The binder here is a nanobody, and the surface it covers on an AlpA family phage regulatory protein from Dyella monticola is made up of the N-terminal tail, a long loop, and helical stretches that include one near the C-terminus. Every structure and outcome below is computed, and nothing has been measured.

Target sequence (possibly one domain of the protein): MTLPVYVRAADIYTNRKANKIGLLPISRSTWWEWVSAGKAPKPIKLSSRVTAWRTAEVLAFAESQSGVGA

Starting nanobody: QVQLVESGGGSVQAGGSLRLSCVASGDTDRIITMGWFRQAPGKEREGVAALLLALGIPYYADSVKGRFTVSLDNAKNTVYLQMNSLKPEDTALYYCAARNGFRWSFLSEEKYDYWGQGTQVTVSA

Structure prediction before any mutation:
Amino acid sequence: MTLPVYVRAADIYTNRKANKIGLLPISRSTWWEWVSAGKAPKPIKLSSRVTAWRTAEVLAFAESQSGVGA
Amino acid sequence: QVQLVESGGGSVQAGGSLRLSCVASGDTDRIITMGWFRQAPGKEREGVAALLLALGIPYYADSVKGRFTVSLDNAKNTVYLQMNSLKPEDTALYYCAARNGFRWSFLSEEKYDYWGQGTQVTVSA
Repeated sequence: MTLPVYVRAADIYTNRKANKIGLLPISRSTWWEWVSAGKAPKPIKLSSRVTAWRTAEVLAFAESQSGVGA
Repeated sequence: QVQLVESGGGSVQAGGSLRLSCVASGDTDRIITMGWFRQAPGKEREGVAALLLALGIPYYADSVKGRFTVSLDNAKNTVYLQMNSLKPEDTALYYCAARNGFRWSFLSEEKYDYWGQGTQVTVSA
């Protein structure tokens, strides 16, 4: 299994209008609310114009939201 | 509520190919992973393949690696299982399954919330 090191916001939230399933079943606005409130994994600036998240941290966060095993 | 309907099963000779389809309907926005499981007569159901939908990353049982390919068509809410180089030991009832949450155990049936009714695949020698 090969995971990308980083993912962008568009891979994380779900966009119903674009029929795109994200890693989390939440909207774009909800994702950014969680990020700004410190409830989501901290973003990483790969450049002044590129914000990303470490894939492993997002998946660990997604697992914690599913109730899969405390 | 999520409904899963499998299709594409049938009979083929060893070495042949089949493509299974699983159409998902209902509250599909919450589905994070979809998987394929199979049960041969007298055996326990086992995981075959799974797909982490957002990233398109597949997971395969060792017994099918290199022969089976799982893929997604977002426009049709459909997951496919392309089965090539089929063997008699692939004969089984094949189920589509889906789950809302993320789990690292992609091929563990107890971690899946929704199930189809299955489609039969028979591979003759």

Numbering runs sequentially along each chain rather than following an antibody scheme. Mutations are always in the binder, and each trial builds on the best design so far, which I call the baseline.

## Trial 1: R30D

R30D reverses the charge of Arg30 in CDR1, which rests against the target's Pro25. Against the target, the R30D form is predicted to perform far worse than the baseline. No reliable pose emerges, so there are no new contacts to inspect. One possible reason is that it gives up the proline contact while placing a second acid beside the binder's Asp29.

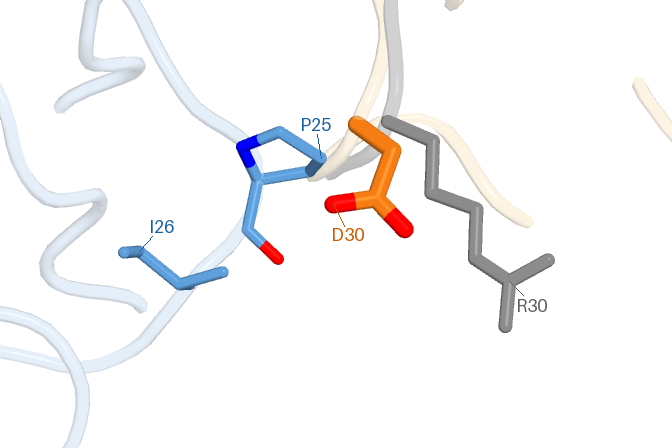
R30D overlaid on the earlier pose near target Pro25 and Ile26, with the old side chain gray, the new one orange and target residues blue. Each close-up shows one of several predicted models, with close polar atoms joined by dashes; the discussion ignores those that don't recur across predictions.

## Trial 2: L55P

L55P replaces a CDR2 leucine that nestles among the target's Pro4, Val7, Asp11 and Leu23. The predicted consequence is weakened binding. The variant cannot be placed with confidence. Proline has less reach than leucine and restricts the backbone, and either could spoil the fit in this mostly nonpolar patch.

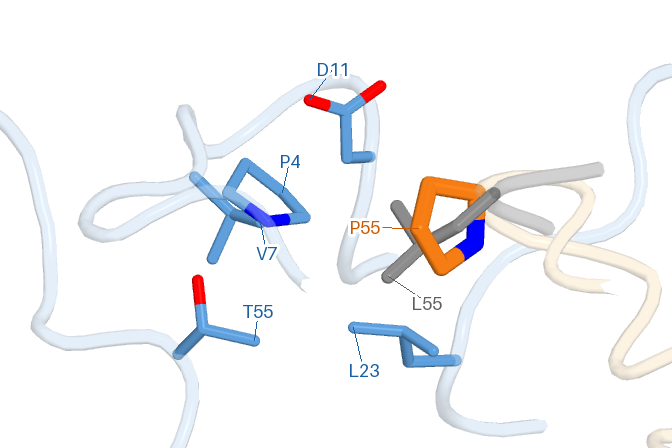
L55P overlaid on the earlier pose, with target Pro4, Val7, Asp11 and Leu23.

## Trial 3: F102Y

F102Y adds a hydroxyl to Phe102 in CDR3, which lies against the target's Leu59, Ala62 and Glu63 and makes a backbone hydrogen bond to its Ser66. From what the model says, F102Y likely diminishes binding. The pose becomes uncertain. Perhaps the site suits phenylalanine closely, leaving the hydroxyl without room or a polar partner.

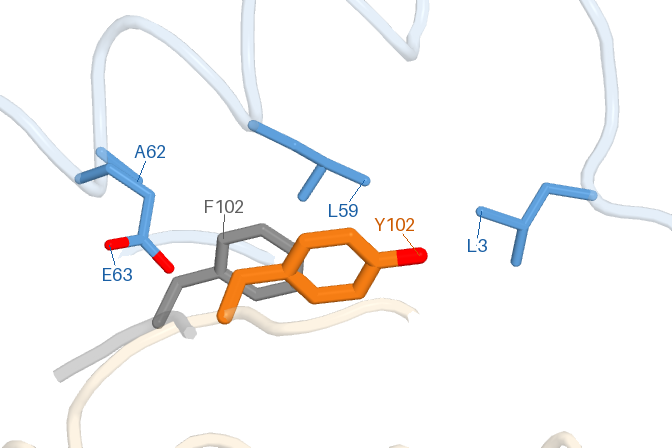
F102Y beside target Leu3, Leu59, Ala62 and Glu63.

## Trial 4: D29M, L55I, Y59K, F102L

D29M removes a salt bridge to the target's Arg16, and Y59K replaces a CDR2 tyrosine touching its Met1. L55I and F102L reshape the side chains facing target Val7 and Leu59, respectively. Should the binder carry this set, its affinity is expected to fall. No dependable pose results, and the blame cannot be assigned to any one mutation.

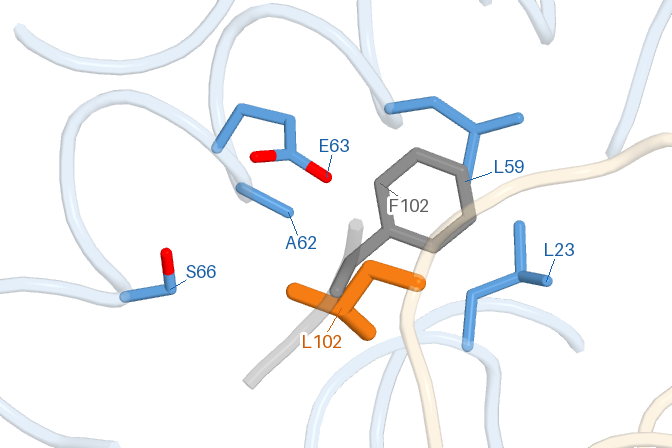
F102L with target Leu23, Leu59, Ala62, Glu63 and Ser66.

## Trial 5: I32V, G101R, F102I, W104R

I32V shortens a CDR1 residue touching the target's Leu24. In CDR3, G101R replaces a glycine that grazes target Ser66, F102I removes the ring lying on the target helix, and W104R replaces a tryptophan contacting target Met1, Leu3 and Leu59. Relative to the baseline, the predicted affinity of this binder is lowered. The binding mode is again unresolved. Lost nonpolar packing is a plausible cause, though no mutation is isolated.

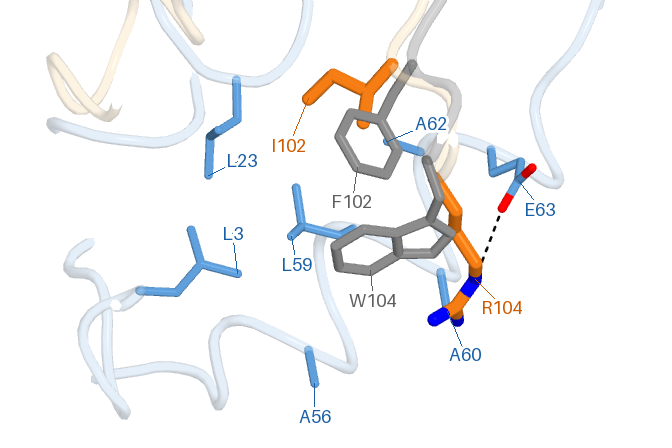
F102I and W104R near target Leu3, Leu59, Ala62 and Glu63.

## Trial 6: D29L, R30D, L53I, W104R

D29L removes the acid paired with the target's Arg16, while R30D puts an acid in place of the arginine on its Pro25. L53I alters the CDR2 contact with target Ile21, and W104R replaces the tryptophan on target Met1, Leu3 and Leu59. This variant's computed affinity probably rises far above the baseline, and all four mutations are carried forward.

Binder Leu29 now leans on target Arg16 and Asn19, Asp30 takes over the salt bridge to Arg16, and Ile53 keeps the Ile21 contact. Binder Arg104 lies against target Glu63, making a salt bridge and a backbone hydrogen bond. Meanwhile, the binder's Tyr59 leaves target Met1, and its framework Asn74 loses a backbone hydrogen bond to Asn19.

R30D alone was unfavorable, so context matters: the acid may only be useful once its neighbor is no longer acidic. Matching charges at both sites could explain the gain, but the credit belongs to the whole set.

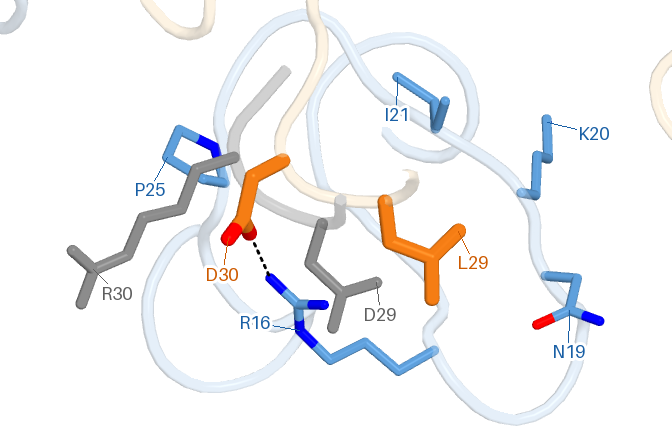
D29L and R30D with target Arg16, Asn19, Ile21 and Pro25.

## Trial 7: D30W, L52Y, I53L, A54L

D30W replaces the new partner of target Arg16. In CDR2, L52Y enlarges a residue touching target Leu23, I53L restores leucine opposite Ile21, and A54L enlarges the alanine against Gly22 and Leu23. This form is predicted to perform far worse than the baseline. The model finds no convincing arrangement. Losing the salt bridge and crowding the target's loop could both contribute.

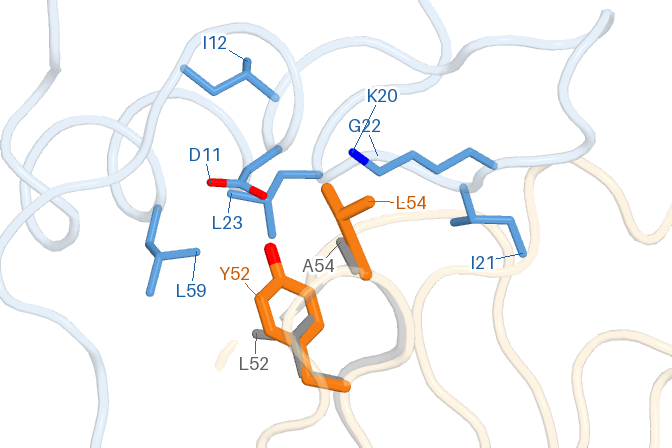
A54L and L52Y overlaid on the earlier pose, near target Ile21, Gly22 and Leu23.

## Trial 8: K111N

K111N swaps a CDR3 lysine with no persistent target contact for a neutral amide. The computed consequence is essentially preserved binding, and the baseline keeps its lysine. Asn111 does not engage the target either, which probably explains the indifference.

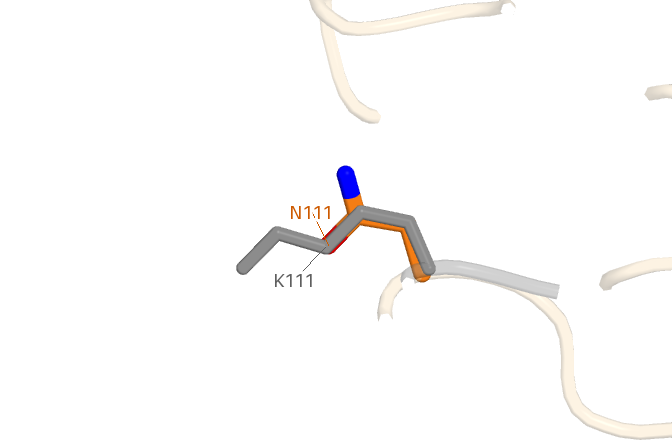
K111N, with no target residue near enough to draw.

## Trial 9: I57V

I57V trims a carbon from the CDR2 isoleucine touching the target's Leu3. According to the model, I57V likely enhances binding, and it joins the baseline. Val57 still meets Leu3, and binder Leu55 picks up its contact with target Pro4 again. The smaller side chain may let CDR2 settle more snugly against the N-terminal tail.

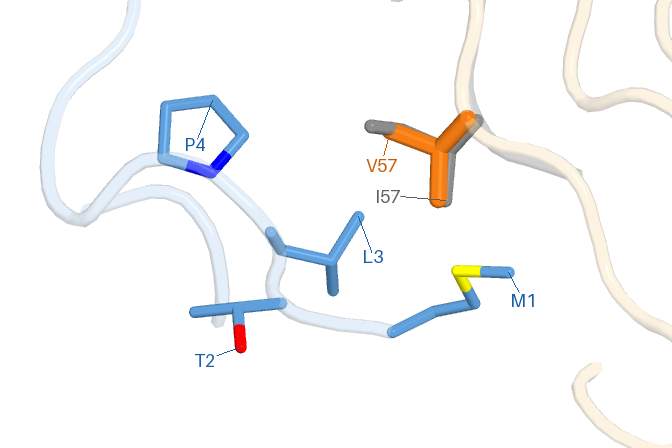
I57V beside target Met1, Thr2, Leu3 and Pro4.

## Trial 10: S105D

S105D puts a negative charge on a CDR3 position where serine has no lasting target contact. Should the binder carry S105D, its affinity is expected to hold about steady, so the baseline is unchanged. Asp105 finds no regular partner, suggesting that this position contributes little to the interface.

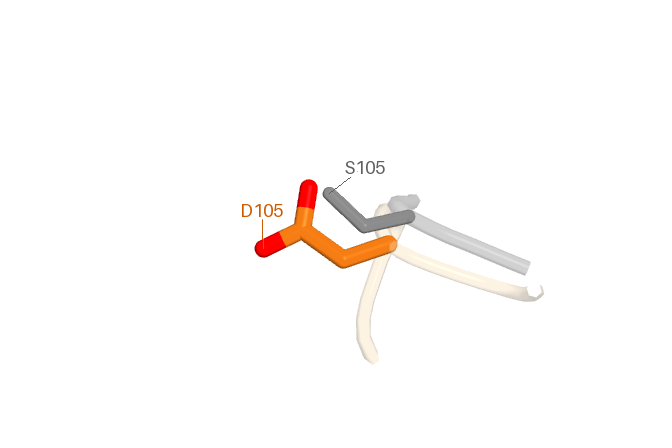
S105D, with no target residue within drawing range.

## Trial 11: L52V, L55Y, R103L, R104N

L52V shortens the residue on target Leu23, and L55Y puts a large ring into the patch around target Pro4 and Val7. R103L replaces an arginine that only brushes target Glu63 and Ser66, while R104N removes the charge paired with Glu63. Relative to the baseline, modelled affinity is sharply lowered. There is no trustworthy pose. Disturbed CDR2 packing and the missing salt bridge are both candidate causes.

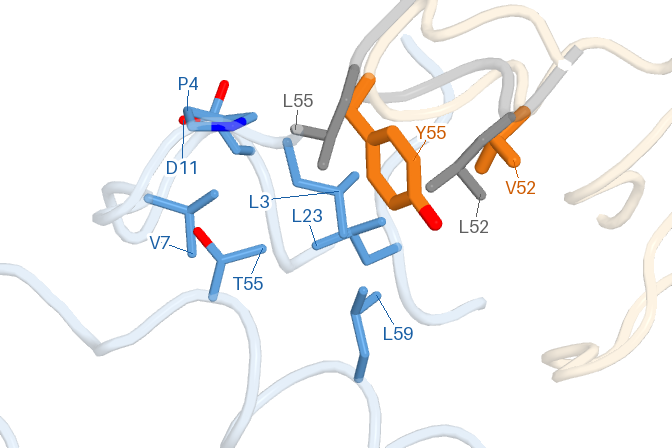
L55Y and L52V overlaid on the earlier pose, with target Leu3, Pro4, Val7 and Leu23.

## Trial 12: I32L

I32L moves the branch point of the CDR1 side chain resting on the target's Leu24. The variant's predicted affinity probably sinks below the baseline. Leu32 contacts target Leu23 instead of Leu24. Since the two isomers are similarly hydrophobic, the likely issue is shape, with isoleucine better suited to meeting Leu24.

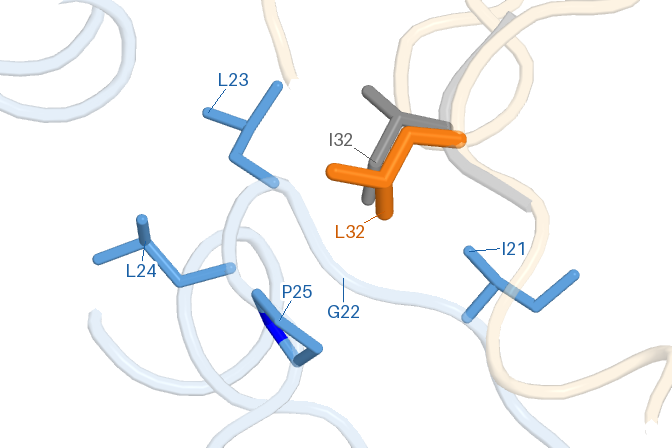
I32L along the target loop from Ile21 to Pro25.

## Trial 13: L52Y

L52Y, this time alone, replaces the CDR2 leucine against the target's Leu23. In the prediction, the L52Y form performs far worse than the baseline. No well-defined complex emerges. Tyrosine may be too bulky or too polar here, and this mutation could by itself account for the result of trial 7.

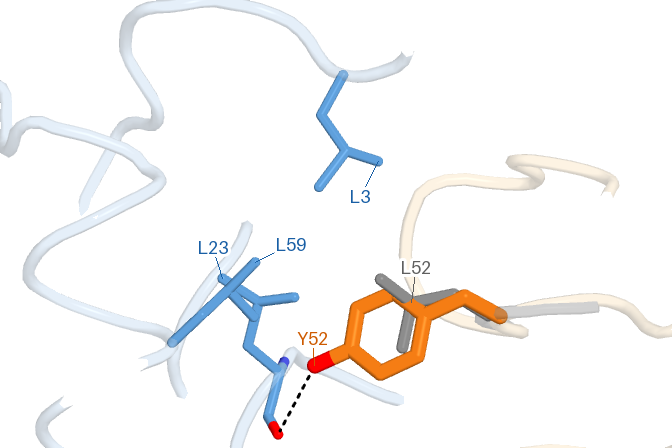
L52Y among target Leu3, Leu23 and Leu59.

## Trial 14: G101R

G101R, also alone this time, adds a long basic side chain where CDR3 glycine just skims the target's Ser66. The predicted consequence is strengthened binding, and the mutation enters the baseline. Arg101 hydrogen bonds to the backbone of target Gln65. Exposed carbonyls at the C-terminal end of a helix are good partners for arginine, which may explain the gain. The loss in trial 5 therefore probably reflects the accompanying mutations or the different background.

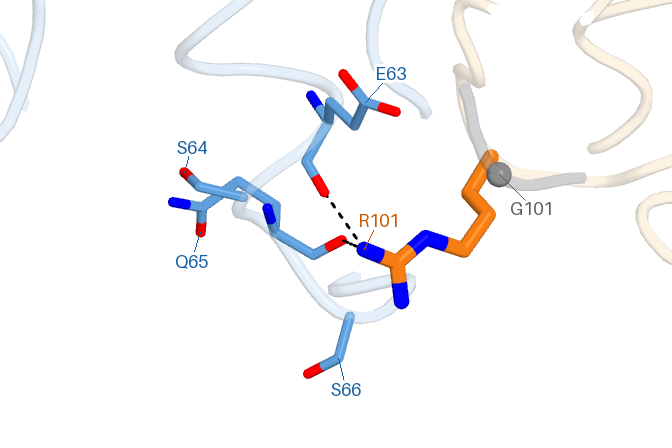
G101R beside target Glu63, Ser64, Gln65 and Ser66.

## Trial 15: L55D

L55D puts a carboxylate where leucine meets the target's Pro4, Val7, Asp11 and Leu23. From what the model says, L55D likely diminishes binding severely. The binder has no settled placement. An acid here would probably shed water in a greasy site and face repulsion from target Asp11.

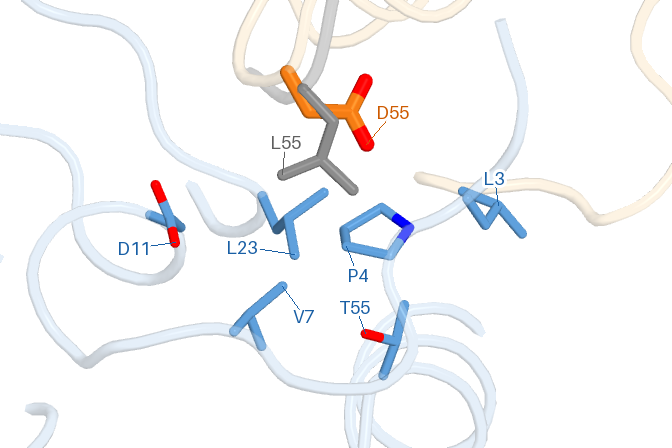
L55D overlaid on the earlier pose, near target Pro4, Val7, Asp11 and Leu23.

## Trial 16: L55F

L55F offers a larger hydrophobic side chain to the same patch of target Pro4, Val7, Asp11 and Leu23. With L55F, the binder's affinity is expected to fall steeply. Phe55 keeps leucine's contacts and adds target Leu3. Binder Ile32 gains target Pro25, while binder Leu52 shifts from target Leu23 to Leu3. The contacts alone do not explain so large a loss, although the ring may be pushing its neighbors out of their preferred fit.

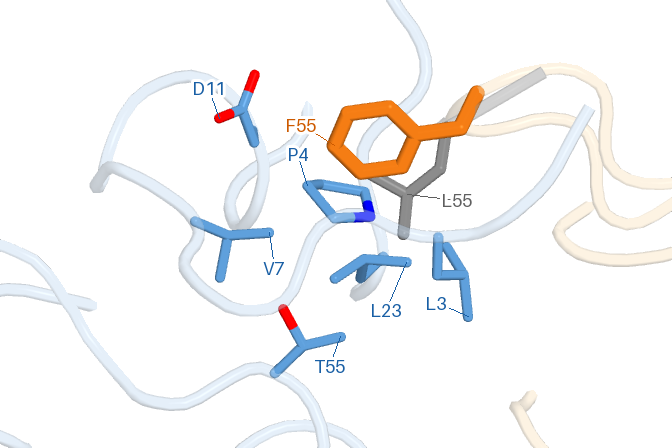
L55F with target Leu3, Pro4, Val7, Asp11 and Leu23.

## What this target wants

The best design overall is the baseline from trial 14, carrying D29L, R30D, L53I, I57V, G101R and W104R. It is predicted to bind far better than the starting nanobody, with a confidently modelled interface.

Final sequence: QVQLVESGGGSVQAGGSLRLSCVASGDTLDIITMGWFRQAPGKEREGVAALLIALGVPYYADSVKGRFTVSLDNAKNTVYLQMNSLKPEDTALYYCAARNRFRRSFLSEEKYDYWGQGTQVTVSA

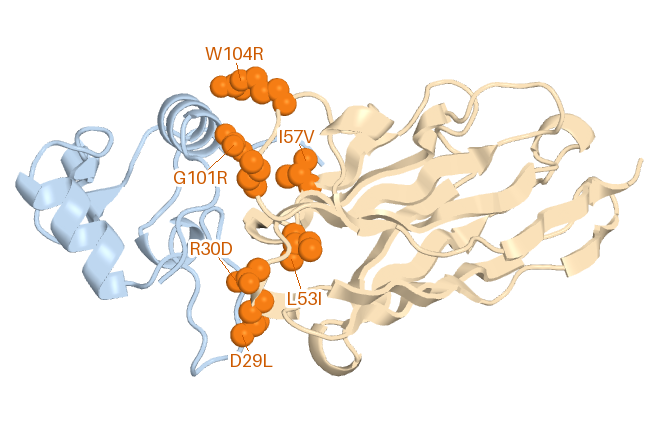
The final complex, with the target pale blue, the binder pale orange and side chains that differ from the start as orange spheres.

The predictions favor a closely fitted hydrophobic core. On the binder, that means Ile32 against target Leu24, Leu52 against Leu23, Ile53 against Ile21, and a small Ala54 against Gly22 and Leu23. Binder Leu55 fills the patch around target Pro4 and Val7, Val57 meets Leu3, and Phe102 lies on the helix bearing Leu59 and Ala62.

Around that core, they favor well-placed polar partners: binder Asp30 for target Arg16, with nonpolar Leu29 next door, Arg104 for Glu63, and Arg101 for the Gln65 backbone. The choices at binder positions 29, 30, 53 and 104 are supported only as a group, while positions 105 and 111 seem to matter little.

The predictions argue against tyrosine at binder position 52 or 102, leucine at 32, adjacent acids at 29 and 30, and proline, aspartate or phenylalanine at 55. Across the core, they favor keeping the right shape over adding bulk or extra contacts.